Fitting an antibody to a winged helix protein

How can an antibody hold a surface where oily side chains lie right beside charges of both signs? Covering nonpolar groups is favorable, but stripping water from a charge is costly unless it finds a partner. That is the problem posed by this site, made of helices and loops, on a winged helix DNA-binding protein from Solirubrobacter.

The target, possibly one domain of the full protein: MAIEAILRAGRAAIDELHRRLAERGHPDVRPAHGYAFQAIGADGTTASALGERLNVTKQAAGQMVDELTRLGYVTREPDPADGRRRLVQLTPRGVDCLRASADVFEEIVAEWRARGDDVDAAVAALTGLTDLYGGALRPIW

The starting antibody Fv: VH: EVQLQQSGPELVKPGASVKISCKASGYISDFSPAHWVKQSHGKSLEWVGYTRAAFGQTGYNQKFKSKATLTLDNSSRTAYMELRSLTSEDSAVYYCVRLVGFFRRFAKLYWGQGTTLTVSS VL: DIKMTQSPSSMYASLGERVTITCKASQGIYEALSWFQQKPGKSPKTLIYRSDRLMDGVPSRFSGSGSGQDYSLTISSLEYEDMGIYYCLQSFKRRLTFGAGTKLELK

Modelled complex:
């Protein structure tokens, strides 16, 4: 019961995030895209470095960049510091998507608290579980 | 609420090295960078650099590139800054700063209590 | 680097007075701006994050506003404990940059 509840809650939160992002002008964003936006950041990165950060092949990273470019979330621009390099950078739409995502997470947590649930106790218990086994957040949401 | 606990004050001689720690209480997202800030006498604030667990990223202010080494032990939620080849110009209060949240640039920002470094001949 | 131009550099104000401090970024920063206070001999304390969100435990007399390049911090009714130096900080890019500070003194 406990492990199933954790998995269902995580999925429910991520599904609700994307449902609300769609309402806010981001209907084509998938969970993997959100992780990519975080890896690209405001300073940008090369497609090769993006592949390393996402733990995918250079080819797969390139395909994701092409898709995000078509959707208007990123561009490839010459690196001002090294004209031989192309930097993948977030467009204003990409930054807006990250900003909207932060808003939605705050809303979801506020709605959870409004039920009367002790969210802080839940987070503490989940932290205790992760402290037992360690691990890093992986990009599958 | 996150609390950042830094290691205690250091009094060292020129040429030595020192390693300052910053431990975070509670849950810390892998996306939460640990920044280091130097505050010299006269109250100017200088960004030293940052590190974070997500993506294995570390970045430095060019001024501090040869002076500082930043590391992060994510399992203990402890960030470290090592300062080398110390001179009297390195005497300052050093703060760790964390942007605590999944969407780091929009997240709450917390300060450690500071670590006073005095480099004295 | 994103330059943060903060004004005024210092000011005197009376108890109960409304105080406003401004900060201008050299480019848009999408509300990734924090305000913090530092008292002599003390560590900094964040008051506002994300332009207009209060940190827990910060009195409601503090408020923030702004977008794009222009941001402000307002204290609606100054209290004795509000004396100190106030700074803005942008977190939009990896490198944090800071305003030069505003020293707020009791008149």
């Amino acid at each position: 019961m406990a492990i199933e509840a954790i998995l269902r809650a995580g999925r429910a939160a991520i599904d609700e995030l994307h449902r609300r992002l769609a309402e806010r002008g981001h209907p084509d964003v998938r969970p993997a895209h959100g992780y990519a936006f975080q890896a690209i950041g405001a300073d940008g990165t090369t497609a090769s470095a993006l592949g390393e950060r996402l733990n995918v092949t250079k080819q797969a990273a390139g395909q994701m960049v092409d898709e995000l470019t078509r959707l208007g979330y990123v561009t490839r621009e010459p690196d001002p510091a090294d004209g031989r390099r192309r930097l993948v950078q977030l467009t204003p739409r990409g930054v807006d998507c990250l900003r909207a995502s932060a808003d939605v997470f705050e809303e979801i947590v506020a709605e959870w608290r409004a039920r009367g649930d002790d969210v802080d106790a839940a987070v503490a218990a989940l932290t205790g579980l992760t402290d037992l086994y360690g691990g890093a957040l992986r990009p599958i949401w | 609420e996150v609390q950042l606990q830094q290691s205690g004050p250091e009094l060292v001689k020129p040429g030595a090295s020192v390693k300052i720690s910053c431990k975070a209480s509670g849950y810390i997202s892998d996306f939460s960078p640990a920044h280091w800030v130097k505050q010299s006498h006269g109250k100017s604030l200088e960004w030293v650099g940052y590190t974070r667990a997500a993506f294995g990223q570390t970045g430095y202010n060019q001024k501090f590139k040869s002076k500082a080494t930043l590391t992060l032990d994510n399992s203990s939620r402890t960030a470290y800054m090592e300062l080398r080849s110390l001179t009297s110009e390195d005497s300052a209060v050093y703060y760790c700063v964390r942007l605590v949240g999944f969407f780091r640039r929009f997240a709450k920002l917390y300060w450690g209590q500071g670590t006073t470094l005095t480099v004295s001949s | 680097d994103i330059k943060m131009t903060q004004s005024p550099s210092s000011m005197y104000a009376s108890l109960g007075e409304r105080v406003t401090i401004t900060c201008k970024a050299s480019q848009g920063i999408y509300e990734a701006l924090s305000w913090f206070q530092q008292k002599p001999g003390k560590s900094p304390k964040t008051l506002i994050y994300r332009s207009d969100r209060l940190m827990d435990g910060v009195p409601s007399r503090f408020s923030g506003s702004g977008s794009g390049q222009d941001y402000s911090l307002t204290i609606s009714s100054l209290e004795y404990e509000d004396m100190g130096i106030y700074y803005c900080l942008q977190s939009f890019k990896r490198r944090l940059t800071f305003g030069a500070g505003t020293k707020l003194e009791l008149k």

All structures and binding changes here are computed predictions, with no measurement to confirm them. H: and L: mark the antibody's heavy and light chains, and target residues have no prefix. Numbering is sequential along each chain. Each trial edits the reference, the best design so far, and is compared with it.

1. Q: What does H:Y27->Q + H:F106->V + L:R50->I do to the starting design? A: It ranks far lower, and the reference stands. In the reference, H:F106 of CDR-H3 covers L98, R99 and A102, L:R50 of CDR-L2 forms salt bridges with D103 and E106, and H:Y27 only grazes T127. The variant cannot be placed reliably, so its contacts are unknown. Shrinking a nonpolar contact while removing a charge partner plausibly costs more than the interface can spare.

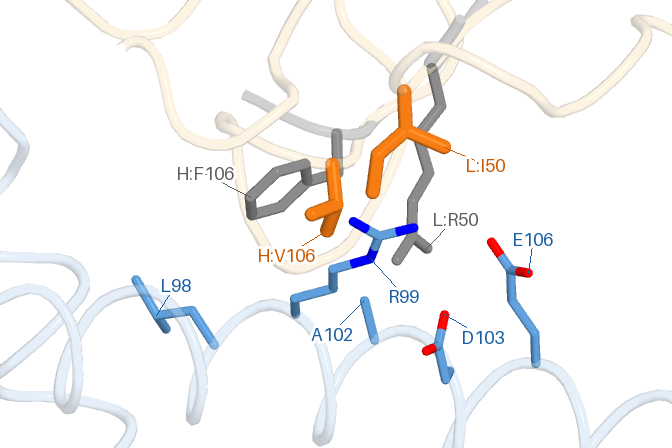
H:F106->V and L:R50->I near L98, R99, A102, D103 and E106, with old side chains gray, new ones orange and target residues blue. Dashes in these pictures mark polar contacts in a single prediction; only those that persist from model to model count as bonds in the text.

2. Q: How does L:Y30->R + L:R53->K + L:R94->F fare? A: It is predicted to bind worse and is dropped. L:R30 keeps the tyrosine's contact with V95 and adds a salt bridge to D96. However, L:K53 loses the bridges to D103 and E106, and L:F94 gives up the one to D43, merely brushing G41 and A42. Those losses probably outweigh the gain. Lysine retains the charge but lacks arginine's broad hydrogen-bonding head.

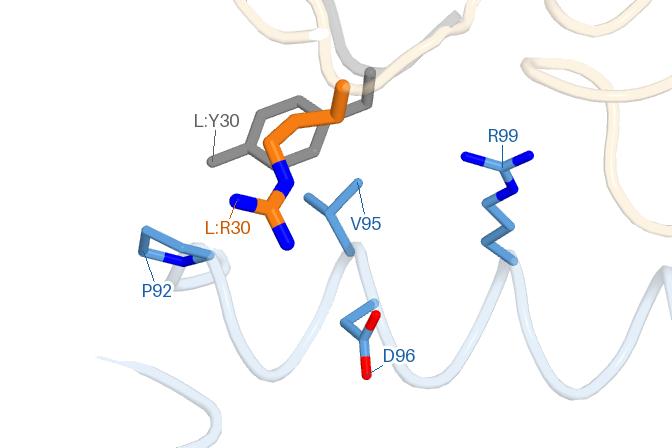
L:Y30->R beside P92, V95, D96 and R99.

3. Q: What follows from H:R52->S + L:R94->T? A: The pair is expected to help and becomes the reference. L:R94 in CDR-L3 bridges to D43 but also sits near the target's R53, a like charge. Threonine hydrogen-bonds to D43 without that repulsion, a likely benefit. H:R52 hardly reaches Q38, and serine makes no lasting contact. Elsewhere, H:Y27 meets V123 and H:R104 bonds to the Q38 backbone. Neither edit can be credited alone.

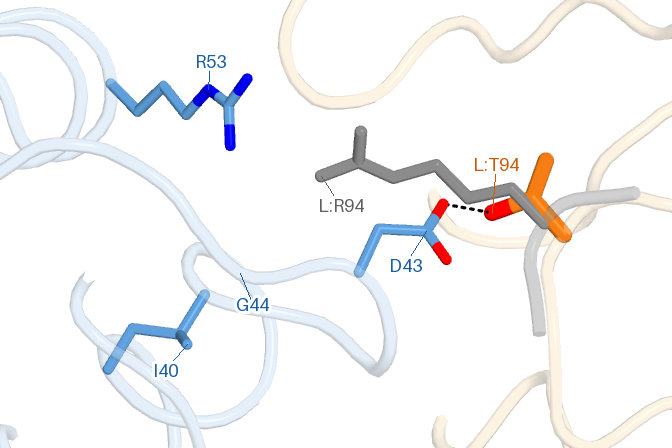
L:R94->T with the target's I40, D43, G44 and R53.

4. Q: Where does H:F106->E + L:E31->S rank? A: Far lower, so the reference stays. H:E106 lies against R99 and A102 without forming a salt bridge, and the phenylalanine's contact with L98 disappears. L:S31 cannot replace the glutamate's bridge to R99, and L:R50 now sits close to that positive charge. A poorly compensated carboxylate on a largely nonpolar patch, plus an unpartnered R99, could explain the drop.

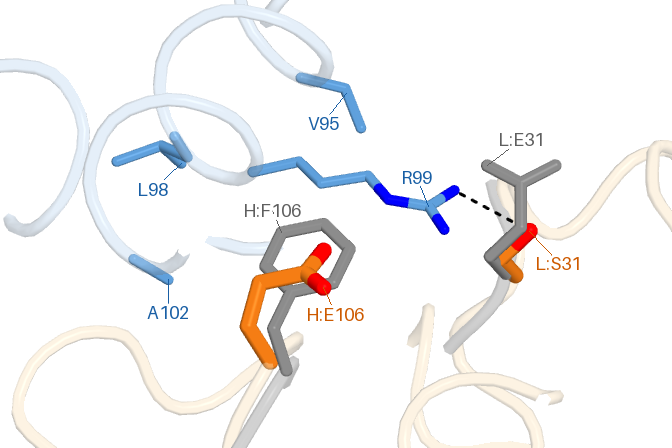
H:F106->E and L:E31->S facing V95, L98, R99 and A102.

5. Q: What is the effect of H:D30->T + H:F102->P + H:R104->I? A: It comes out ahead in the prediction and is carried forward. H:P102 preserves the backbone hydrogen bond to Q38 and the contact with F105, though it no longer reaches L137. H:T30 loses the aspartate's bond to the L137 backbone, and H:I104 loses the arginine's bond to Q38, while H:R105 gains one to the G41 backbone. These contacts do not explain the gain well; proline may stiffen CDR-H3 in a useful shape.

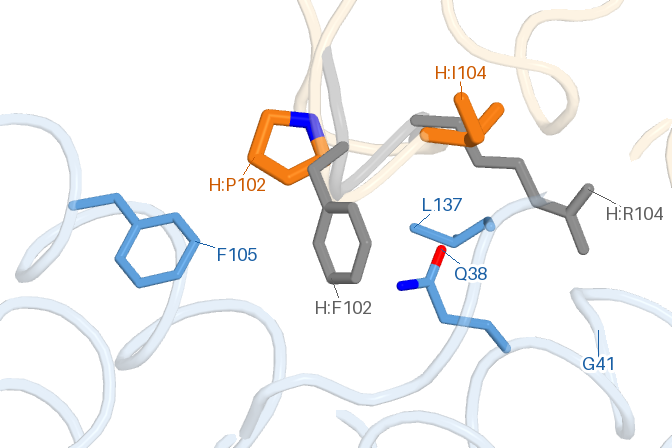
H:F102->P and H:R104->I around Q38, G41, F105 and L137.

6. Q: How does H:G26->H + H:P102->Y + L:Y30->L compare? A: It ranks lower and is set aside. H:H26 leans more firmly on T127. H:Y102 keeps the bond to Q38 but trades F105 for W141, and H:R105 loses its bond to G41. L:L30 reaches only V95, whereas tyrosine also covers P92. Thinner coverage there, or a looser CDR-H3 without proline, may be responsible.

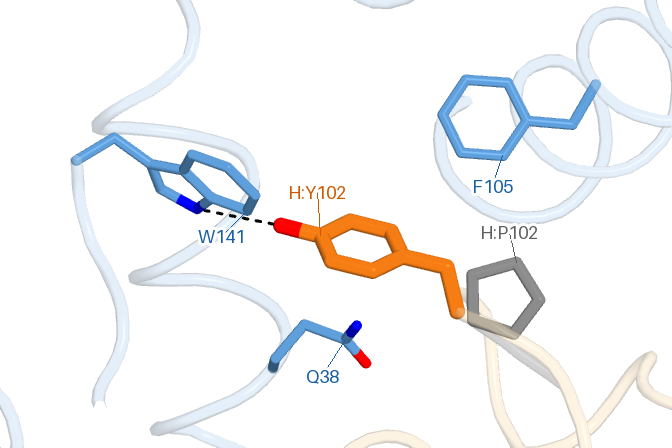
H:P102->Y near Q38, F105 and W141.

7. Q: What happens with H:T30->H + H:F55->I + H:F103->V? A: The prediction is about level, and the reference is retained. H:H30 settles against L137, while H:I55 in CDR-H2 keeps contact with the target's R53 but loses A39. H:V103 touches the same L98, S101, A102 and F105 as phenylalanine, suggesting that this hollow does not require a ring. Small gains and losses may cancel.

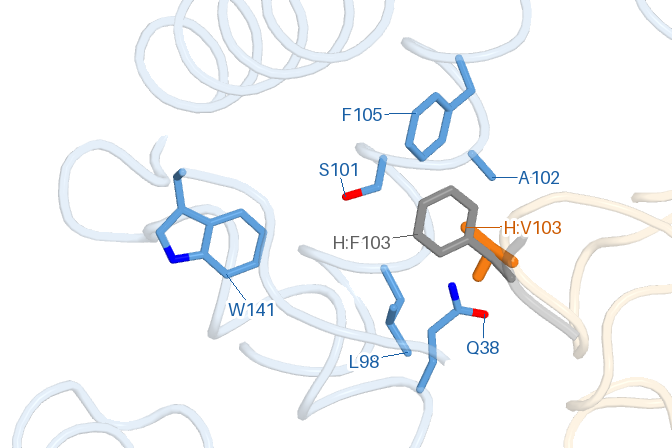
H:F103->V among Q38, L98, S101, A102, F105 and W141.

8. Q: What does H:F31->L + H:R105->K bring? A: It is expected to hurt and is not kept. H:F31 in CDR-H1 rests against Y35, Q38 and L137, whereas leucine only skims the first two. H:K105 stays beside G41 and A42 but loses the hydrogen bond to G41. Despite a few new contacts elsewhere, the lost ring is a likely cost, since leucine is shorter and lacks its flat face.

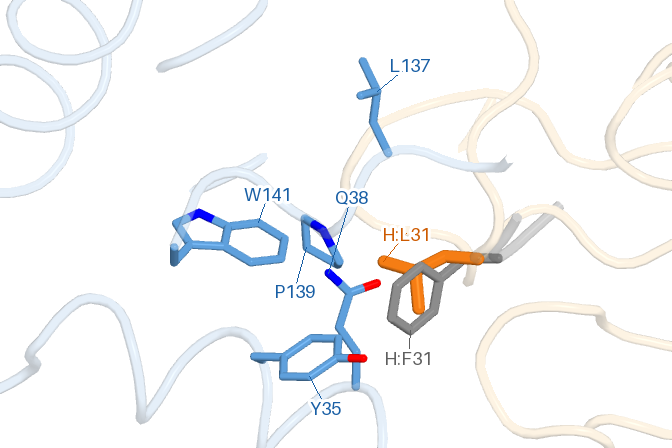
H:F31->L with Y35, Q38, L137, P139 and W141.

9. Q: How does L:Y30->L + L:R53->L + L:T94->L turn out? A: It comes out far behind in the prediction, leaving the reference in place. No dependable pose emerges. In the reference, L:Y30 covers P92 and V95, L:R53 pairs with D103 and E106, and L:T94 bonds to D43. Leucine offers neither charge nor a side-chain hydrogen bond, so it presumably serves these acidic residues poorly.

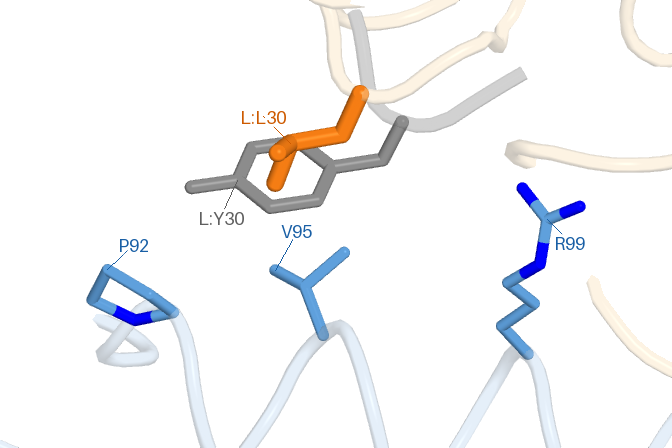
L:Y30->L beside P92, V95 and R99.

10. Q: What results from H:I104->R + L:T94->R? A: Binding is predicted to be far worse, and both edits are discarded. The pose is too uncertain to read. H:I104 has no persistent contact to lose, but L:T94 bonds to D43, and arginine there could revive the repulsion with the target's R53. Both arginines are present in the starting design, so their cost may depend on the edits made since.

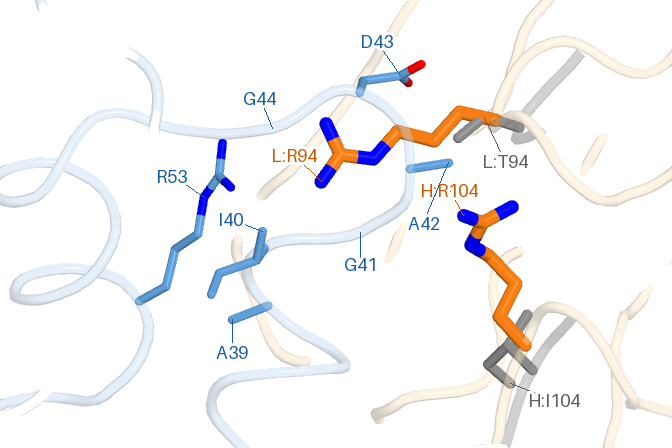
L:T94->R and H:I104->R near the target's A39 to G44 stretch and R53.

11. Q: Where does H:Y27->E + H:F106->Q land? A: It ranks lower, so the reference holds. H:E27 makes firmer contact with V123, but H:Q106 lets go of L98 and R99. The pose shifts: H:P102 loses Q38 and F105, H:F31 loses Y35, and H:R105 approaches the like-charged R99. Valine, glutamate and glutamine at H:106 all appear in lower-ranked designs, which suggests that the ring anchors the loop, although each comes with other edits.

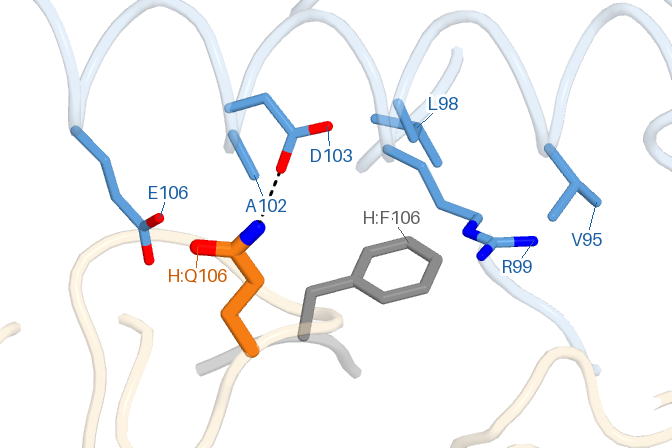
H:F106->Q facing V95, L98, R99, A102, D103 and E106.

12. Q: What does H:F103->V + L:E31->D yield? A: It is predicted to bind better and becomes the reference. Valine again keeps the contacts with L98, S101, A102 and F105. The shorter L:D31 in CDR-L1 preserves the salt bridge to R99 and also nestles against it. That snugger pairing may help, but trial 7 also changes other positions and so cannot separate these two edits.

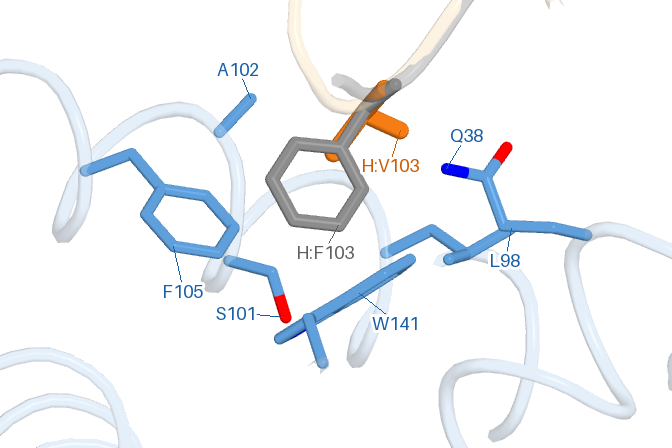
H:F103->V with Q38, L98, S101, A102, F105 and W141.

13. Q: What comes of H:R105->L + L:A32->V? A: The design ranks higher and takes over as the reference. H:L105 gives up the bond to G41 and lightly contacts Q38, A42, V95 and L98. Neither residue at L:32 holds the target. H:F106 gains A102, H:I104 gains a backbone bond to Q38, and L:Y30 gains one to R99, while L:D31 loses R99 and H:F31 loses Q38. Removing a charge from mostly nonpolar surroundings may let the loops settle better.

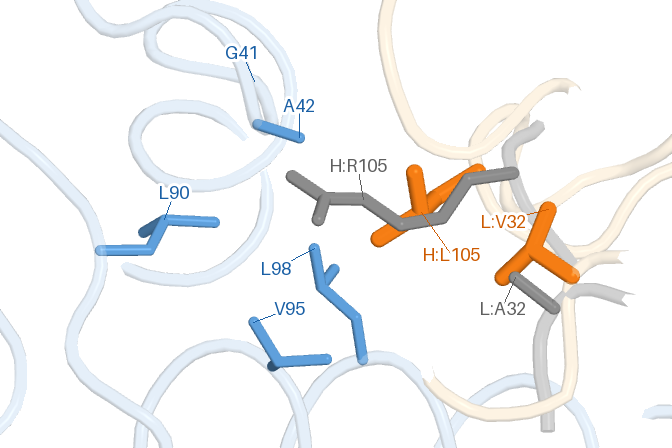
H:R105->L and L:A32->V near G41, A42, L90, V95 and L98.

14. Q: How does H:Y27->W + L:K93->Y rank? A: About the same, so the reference is unchanged. Tryptophan adds T127 to the existing V123 contact. L:Y93 stays against A42 but loses the lysine's hydrogen bond to its backbone, and L:Y30 loses its bond to R99. The extra surface may simply offset the lost bonds.

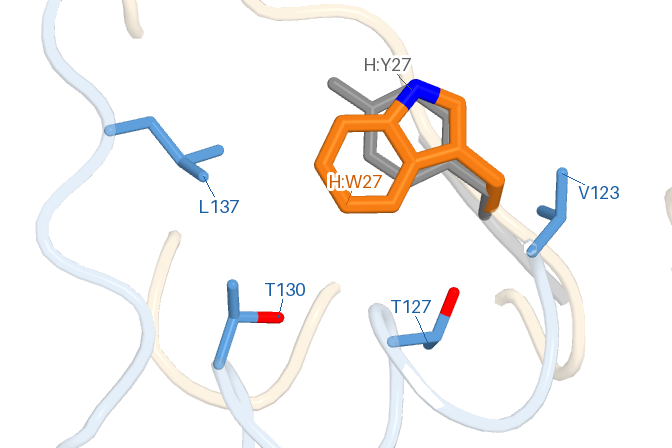
H:Y27->W beside V123, T127, T130 and L137.

The best design overall comes from trial 13 and carries the edits of trials 3, 5, 12 and 13. It is predicted to bind far better than the start, with a confidently modelled interface.

Its sequence: VH: EVQLQQSGPELVKPGASVKISCKASGYISTFSPAHWVKQSHGKSLEWVGYTSAAFGQTGYNQKFKSKATLTLDNSSRTAYMELRSLTSEDSAVYYCVRLVGPVILFAKLYWGQGTTLTVSS VL: DIKMTQSPSSMYASLGERVTITCKASQGIYDVLSWFQQKPGKSPKTLIYRSDRLMDGVPSRFSGSGSGQDYSLTISSLEYEDMGIYYCLQSFKTRLTFGAGTKLELK

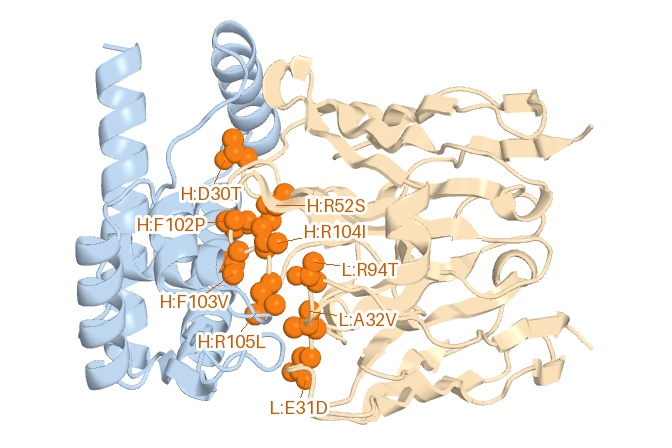
The whole final complex, with the target pale blue, the binder pale orange and side chains that differ from the start as orange spheres.

What does this target want? The predictions favor a nonpolar CDR-H3 over V95, L98, A102 and F105: phenylalanine at H:106, proline at H:102, leucine at H:105, and a hydrophobic residue at H:103, where valine suffices. The backbones of H:102 and H:104 bond to Q38. Aromatic rings at H:31 and L:30 appear to suit Y35 and V95.

At the acidic edges, the favored designs keep arginines at L:50 and L:53 for D103 and E106, and a neutral hydrogen-bonding threonine at L:94 for D43. The framework salt bridge from H:R77 to D131 persists but is never tested, while the L:31 bridge to R99 seems dispensable in the final setting. The predictions argue against small or polar residues at H:106, removing the CDR-L2 arginines, and restoring arginines at H:104 and L:94 together. Because every trial combines edits, these preferences for individual positions remain inferences.